Our target is a bacterial polymer-forming cytoskeletal protein.

Target sequence: MSEGNPKGNLFVGAGVTANGTMTAPGLIVIDGAVDGVLNASAIDITRNGIVKGETTATNIRVAGQLMNTSTAHQSLLIEATGEVTGDITYGDLEIQKGGNISGTIISTPPKR

Starting minibinder: MLTLELESDAPLDVEVELDGEPVPAPPDLAARGSARYVLPLRPGQRLRIEARPRADPSAPPTVFEYFADPGAPVDVEIRVRFDVPPS

Predicted structure:
């Protein structure tokens, strides 16, 4: 069964480790491992996803692990299995029961 | 132009599609080998790579997809490692 996301600009599946600078105007979906620079409009880190390095997007959803430096210009959603650590900047934050965020945290509320 | 540095711990069966159409796969990846795969991926095209361990066809496939957005940088280099779960 395919785990790909045909609407997204980048999909890193389970069992894949990607390294480099990956920039997309749309959606990046991480179901595997990434170490590098991610820039997108939306980034979805699934339960299997592990991301470290520098991550920047308008909206970020985390069900796996997001480490080092991350910026969500509008919303950061941490699901029940999600863990976000490191230097974290967000506009709005939502944490589901069980999710975790720790480190240096800066809230910069988005304009309406 | 997309340049992929493909790496693998094990021999893989690799299938590559460009806009959903099969294209020639890169040279076979030997165990602990790597391959440089250069594609003239045009803006608006979608690359999909599916890899399965040659020795274990029942293993879940691994997938890497890249869509070259029309406004994206024209020269992109990504290192991609296809990890086989420990036996």
């Amino acid at each position: 069964m395919s785990e790909g996301n045909p609407k997204g600009n980048l999909f890193v599946g389970a069992g894949v480790t990607a390294n480099g600078t990956m920039t997309a105007p749309g959606l990046i979906v991480i179901d595997g491992a990434v170490d590098g620079v991610l820039n997108a409009s939306a980034i979805d880190i699934t339960r299997n996803g592990i991301v470290k390095g520098e991550t920047t997007a308008t909206n970020i959803r985390v069900a796996g692990q997001l480490m080092n430096t991350s910026t969500a210009h509008q919303s950061l959603l941490i699901e029940a299995t999600g863990e976000v650590t490191g230097d974290i900047t967000y506009g709005d934050l939502e944490i589901q029961k069980g999710g975790n965020i720790s480190g240096t945290i800066i809230s910069t509320p988005p304009k309406r | 132009m997309l340049t992929l540095e493909l790496e693998s711990d094990a021999p893989l069966d690799v299938e590559v599609e460009l806009d959903g159409e099969p294209v020639p796969a890169p040279p076979d990846l030997a165990a602990r080998g790597s391959a440089r795969y250069v594609l003239p991926l045009r803006p608006g095209q979608r690359l999909r790579i599916e890899a399965r361990p040659r020795a274990d066809p029942s293993a879940p496939p691994t997938v890497f997809e890249y869509f070259a957005d029309p406004g994206a940088p024209v020269d992109v280099e990504i290192r991609v490692r296809f990890d086989v779960p420990p036996s």

Every structure and effect we discuss is a computational prediction about the binding interface, and nothing is measured.

## Mutant 1

Once p.Val63Thr + p.Val80Tyr is in the sequence, predicted affinity is lower. On the binder's fifth strand, Val63 rests against target Phe11 and makes a backbone hydrogen bond with Gly13; on its sixth, Val80 only grazes the target. The mutant has no reliable pose, so either added polarity or added bulk could be responsible.

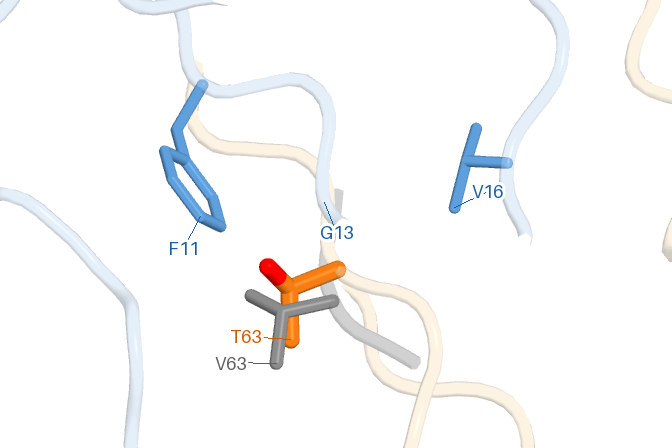
Here is p.Val63Thr, laid onto the earlier pose near target Phe11, Gly13 and Val16, with the old side chain gray, the new orange and target residues blue. Throughout, dashed lines are the polar contacts of just the one model drawn; the text goes by what most predictions agree on, which may be fewer bonds.

## Mutant 2

Our annotation for p.Phe82Leu is that the binder is predicted to bind worse. Phe82, on strand six, lies against target Val16. With leucine the complex cannot be placed confidently, suggesting that this hydrophobic spot prefers the broad ring.

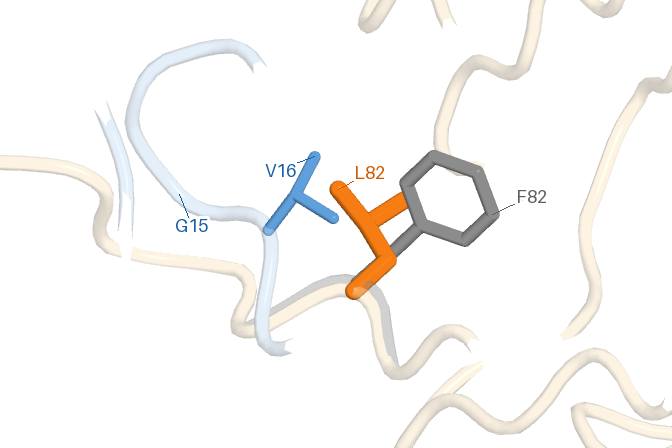
We see p.Phe82Leu beside target Gly15 and Val16.

## Mutant 3

Predicted binding with p.Thr62Leu improves greatly. Both side chains sit against target Gly15, but glycine leaves backbone exposed, and leucine plausibly covers it better. Binder Arg46 and Arg79 also gain packing on target Lys7 and Asn19, respectively. This mutant becomes our best so far, the incumbent.

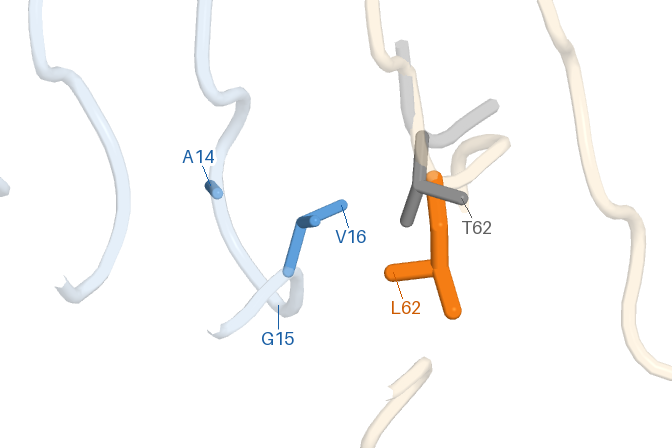
This is p.Thr62Leu with target Ala14, Gly15 and Val16.

## Mutant 4

Here's the takeaway for p.Arg81Phe: modelled binding deteriorates sharply. Arg81, on strand six, pairs its backbone with target Thr17 and leans on that residue. Phenylalanine yields no dependable pose; perhaps a rigid ring suits this polar neighbor less than a flexible, charged chain.

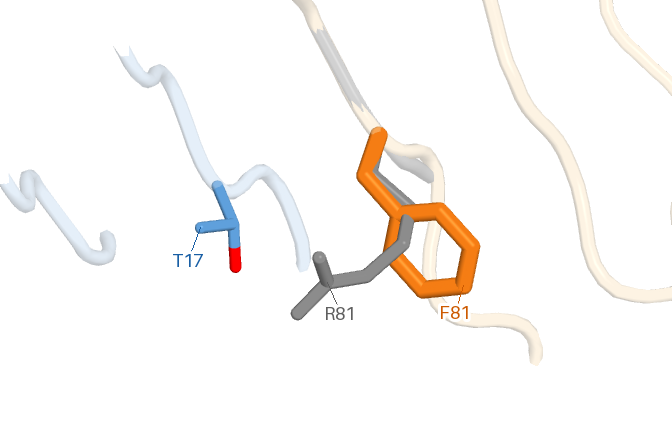
We see p.Arg81Phe next to target Thr17.

## Mutant 5

After p.Asp69Ile, the binder shows rough parity with the incumbent in predicted affinity. This loop position trades target Pro25 for Thr23 and Ala24. Binder Phe64 moves from target Leu10 to Ala18 and Met22, while binder Phe67 loses its backbone bond to target Asn9. Gains and losses seem to cancel, and we keep aspartate.

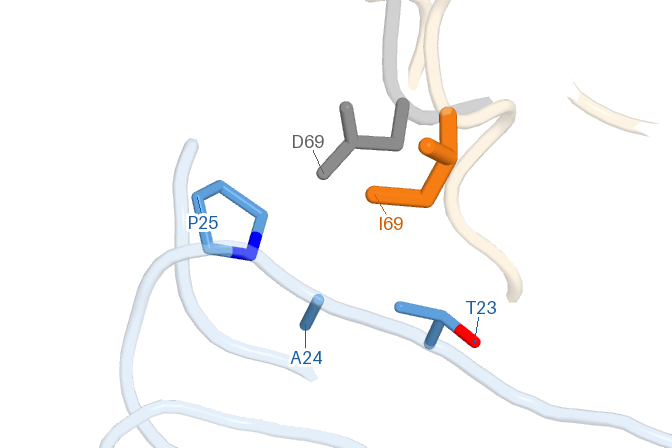
Here is p.Asp69Ile near target Thr23, Ala24 and Pro25, with the old binder laid onto the new pose.

## Mutant 6

Once we introduce p.Leu62Gly + p.Asp83Asn, computed affinity is much lower. Glycine merely brushes the target Gly15 region that leucine covered. In the loop after strand six, Asn83 keeps the backbone bond to Gly15 but loses aspartate's hydrogen bond to target Thr17. Both losses could matter.

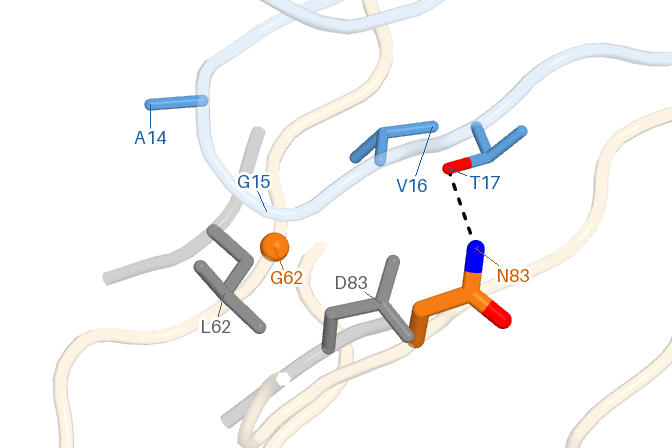
We see p.Leu62Gly + p.Asp83Asn around target Ala14, Gly15, Val16 and Thr17.

## Mutant 7

We annotate p.Phe67Tyr + p.Arg79Tyr as predicted to bind about as well as the incumbent. Tyr67 gives up the backbone bond to target Asn9 and settles against Gly8 and Pro25. Tyr79 preserves arginine's backbone bond and packing at target Asn19, so those contacts apparently need no positive charge. Neither replacement is kept.

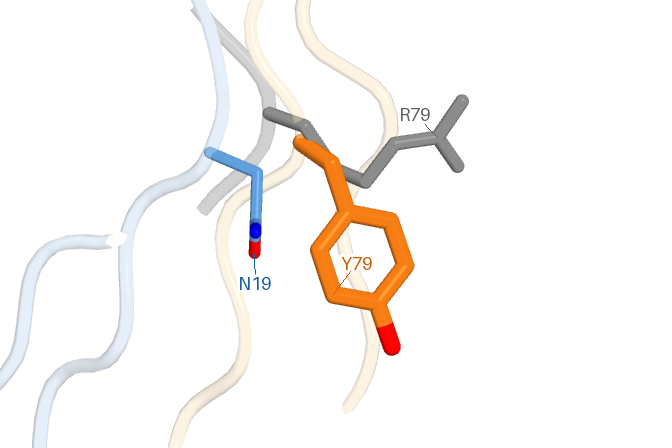
This is p.Arg79Tyr beside target Asn19.

## Mutant 8

Modelled binding with p.Val63Trp + p.Asp83Gln worsens considerably. Binder Val63 and Asp83 hold the target's Gly13 and Gly15 through backbone bonds, and the mutant finds no trustworthy pose. Tryptophan might crowd target Phe11, or glutamine might lose the bond to Thr17; we cannot separate them.

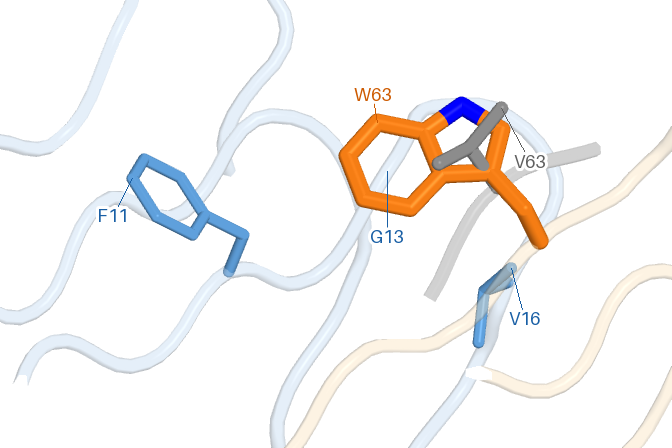
We see p.Val63Trp among target Phe11, Gly13 and Val16.

## Mutant 9

The takeaway for p.Ile78Leu is that predicted binding holds roughly steady. On strand six, leucine keeps isoleucine's contact with target Met22 and adds Gly20, while binder Arg46 and Arg79 lose some packing. Reshaping a hydrophobic side chain at the same size seems to buy little, and isoleucine stays.

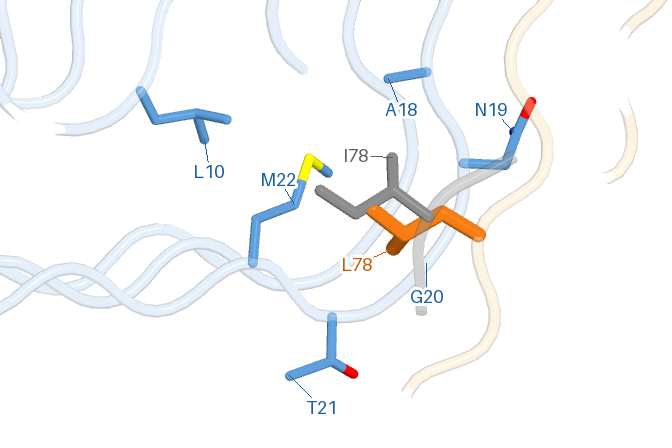
Here is p.Ile78Leu with target Leu10 and Ala18 through Met22.

## Mutant 10

After p.Arg46His + p.Arg81Leu, the binder shows a large predicted loss in affinity. On strand four, the shorter histidine no longer reaches target Lys7. Leu81 retains arginine's contacts with target Thr17, but binder Asp83 loses its hydrogen bond there. Arg81 may help position that aspartate, though neither replacement is tested alone.

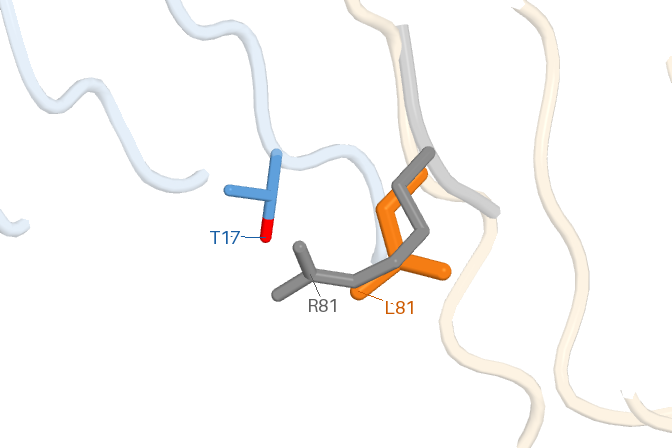
This is p.Arg81Leu against target Thr17.

## Mutant 11

With p.Tyr66Arg + p.Val80Ala in place, expected affinity is far lower. Binder Tyr66 only skims target Asn9 and Leu10, as Val80 skims Val16 and Thr17, yet the mutant has no credible pose. Such light contacts don't explain this; these residues may support the binder's own fold.

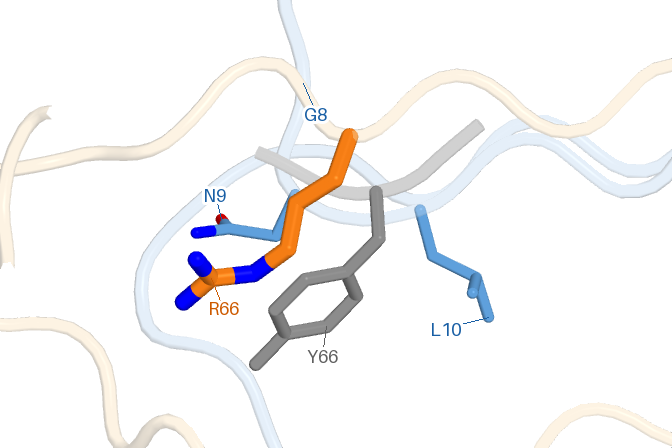
We see p.Tyr66Arg, laid onto the earlier pose, near target Gly8, Asn9 and Leu10.

## Mutant 12

The annotation for p.Glu17Leu + p.Val76Glu reads: predicted to bind better. Binder position 17, on strand two, has no stable target contact before or after. Glu76 just reaches target Thr21, Met22 and Thr23, where valine had no lasting contact. The contacts hardly account for the gain, but both replacements enter the incumbent.

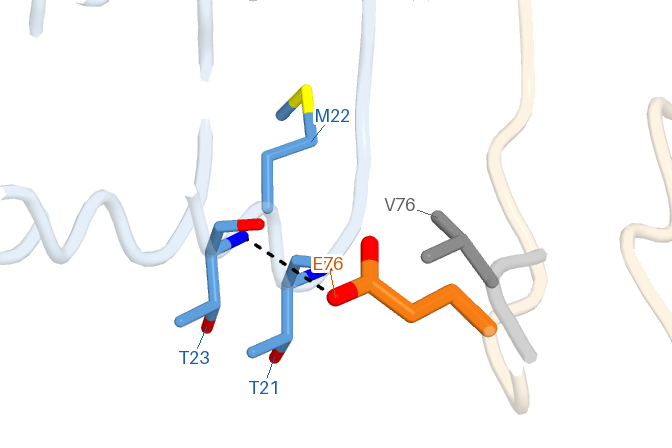
Here is p.Val76Glu near target Thr21, Met22 and Thr23.

## Mutant 13

Computed binding with p.Tyr66Val + p.Asp69Ile worsens steeply. Binder position 66 still meets target Leu10, and 69 still meets Pro25, so the contacts offer no explanation. Since p.Asp69Ile was about neutral in an earlier background, suspicion falls on losing the tyrosine ring.

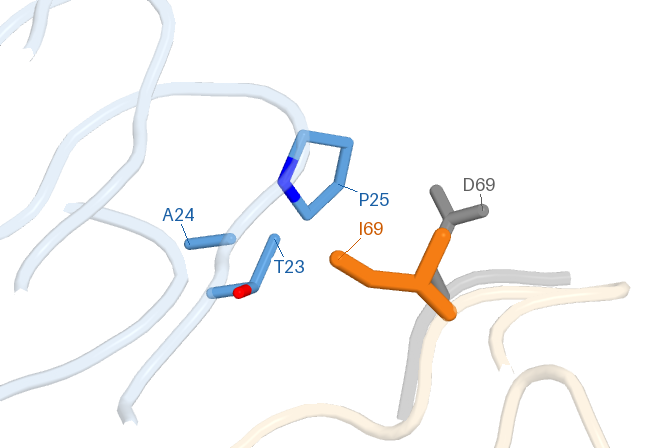
We see p.Asp69Ile by target Thr23, Ala24 and Pro25, with the old binder laid onto the new pose.

## Mutant 14

For p.Ile78Trp + p.Arg79Leu, the takeaway is that predicted binding improves. Where isoleucine touched Met22, tryptophan spans target Gly20 and Met22 and hydrogen-bonds to the Thr21 backbone; its indole offers both a broad surface and a donor. Leu79 keeps the backbone bond to target Asn19 and adds packing there. The pair shares the credit and joins the incumbent.

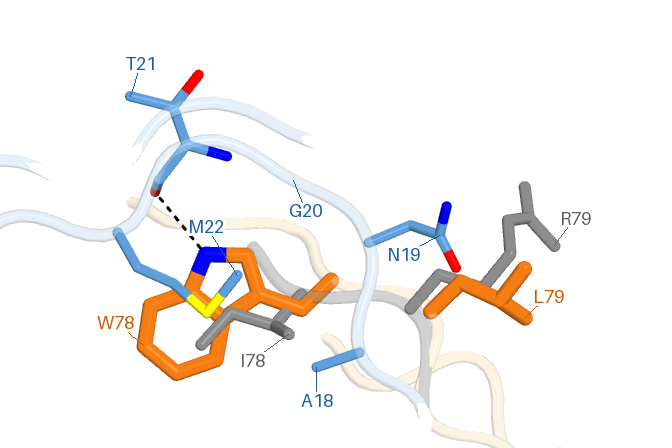
This is p.Ile78Trp + p.Arg79Leu along target Ala18 through Met22.

## Mutant 15

After p.Glu76Gln, the binder shows a predicted loss in affinity. Glutamate's faint contact with target Thr21 disappears with glutamine. The two are similar in size, so we infer that the negative charge helps, although no charged partner is evident. Glu76 stays.

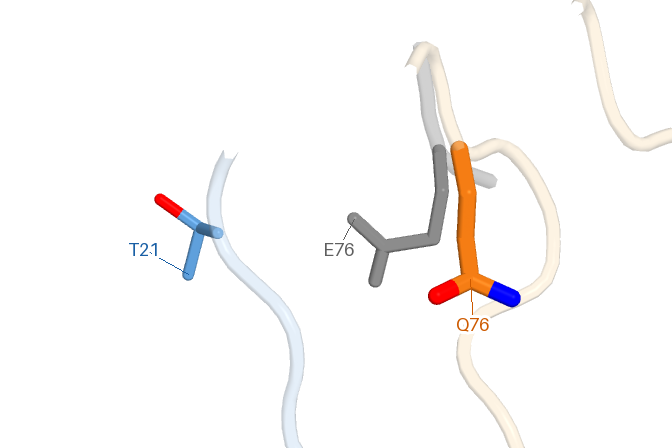
We see p.Glu76Gln beside target Thr21.

## Mutant 16

Once p.Glu65Val + p.Trp78Phe is in the sequence, modelled affinity is much lower. Binder Glu65 lies against target Asn5 and pairs its backbone with Phe11. Valine is shorter and nonpolar, and phenylalanine lacks tryptophan's donor for the target Thr21 backbone. No convincing pose emerges, and either replacement could be responsible.

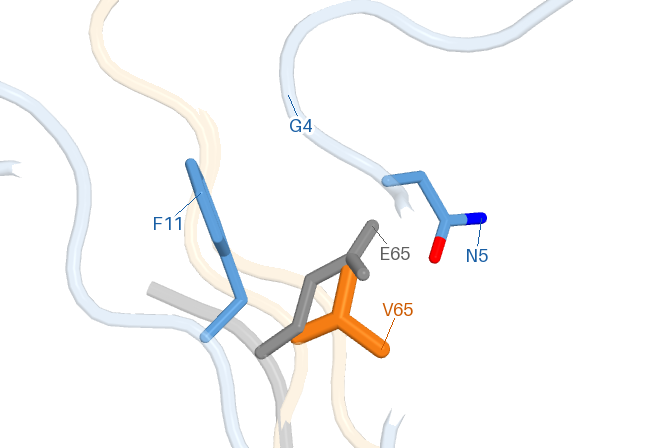
Here is p.Glu65Val, laid onto the earlier pose, near target Gly4, Asn5 and Phe11.

## What the target wants

Our best design is mutant 14, carrying p.Glu17Leu + p.Thr62Leu + p.Val76Glu + p.Ile78Trp + p.Arg79Leu. It has a confidently modelled interface and is predicted to bind far better than the start.

Final sequence: MLTLELESDAPLDVEVLLDGEPVPAPPDLAARGSARYVLPLRPGQRLRIEARPRADPSAPPLVFEYFADPGAPVDEEWLVRFDVPPS

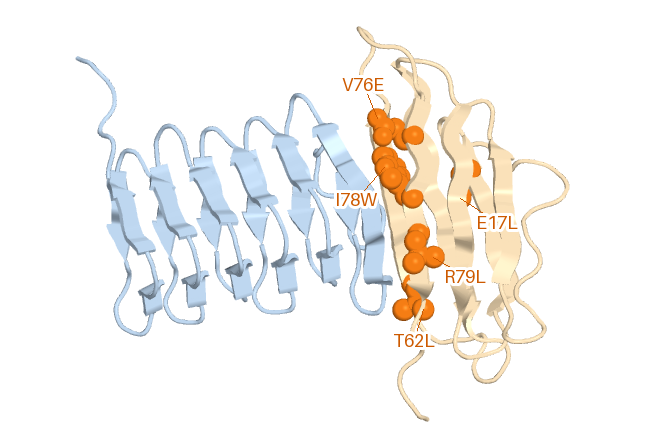
The whole final complex appears with the target pale blue, the binder pale orange and side chains that differ from the start as orange spheres.

The predictions favor two binder strands pairing with the target's backbone. Binder positions 63, 65 and 67 bond to target Gly13, Phe11 and Asn9, while 79, 81 and the adjoining 83 bond to Asn19, Thr17 and Gly15.

Around that framework, they favor hydrophobic cover: leucine at 62 over target Gly15, phenylalanine at 64 on Leu10, Val12 and Val16, and phenylalanine at 82 on Val16. Tryptophan at 78, alongside leucine at 79, supplies both packing and a hydrogen bond around target Thr21. They also favor keeping the binder's charged Glu76 and Arg81.

They argue against leucine at 82, phenylalanine at 81 and glutamine at 76. With less certainty, because these positions changed only in pairs, they also discourage replacing binder Arg46, Val63, Glu65, Tyr66, Val80 or Asp83.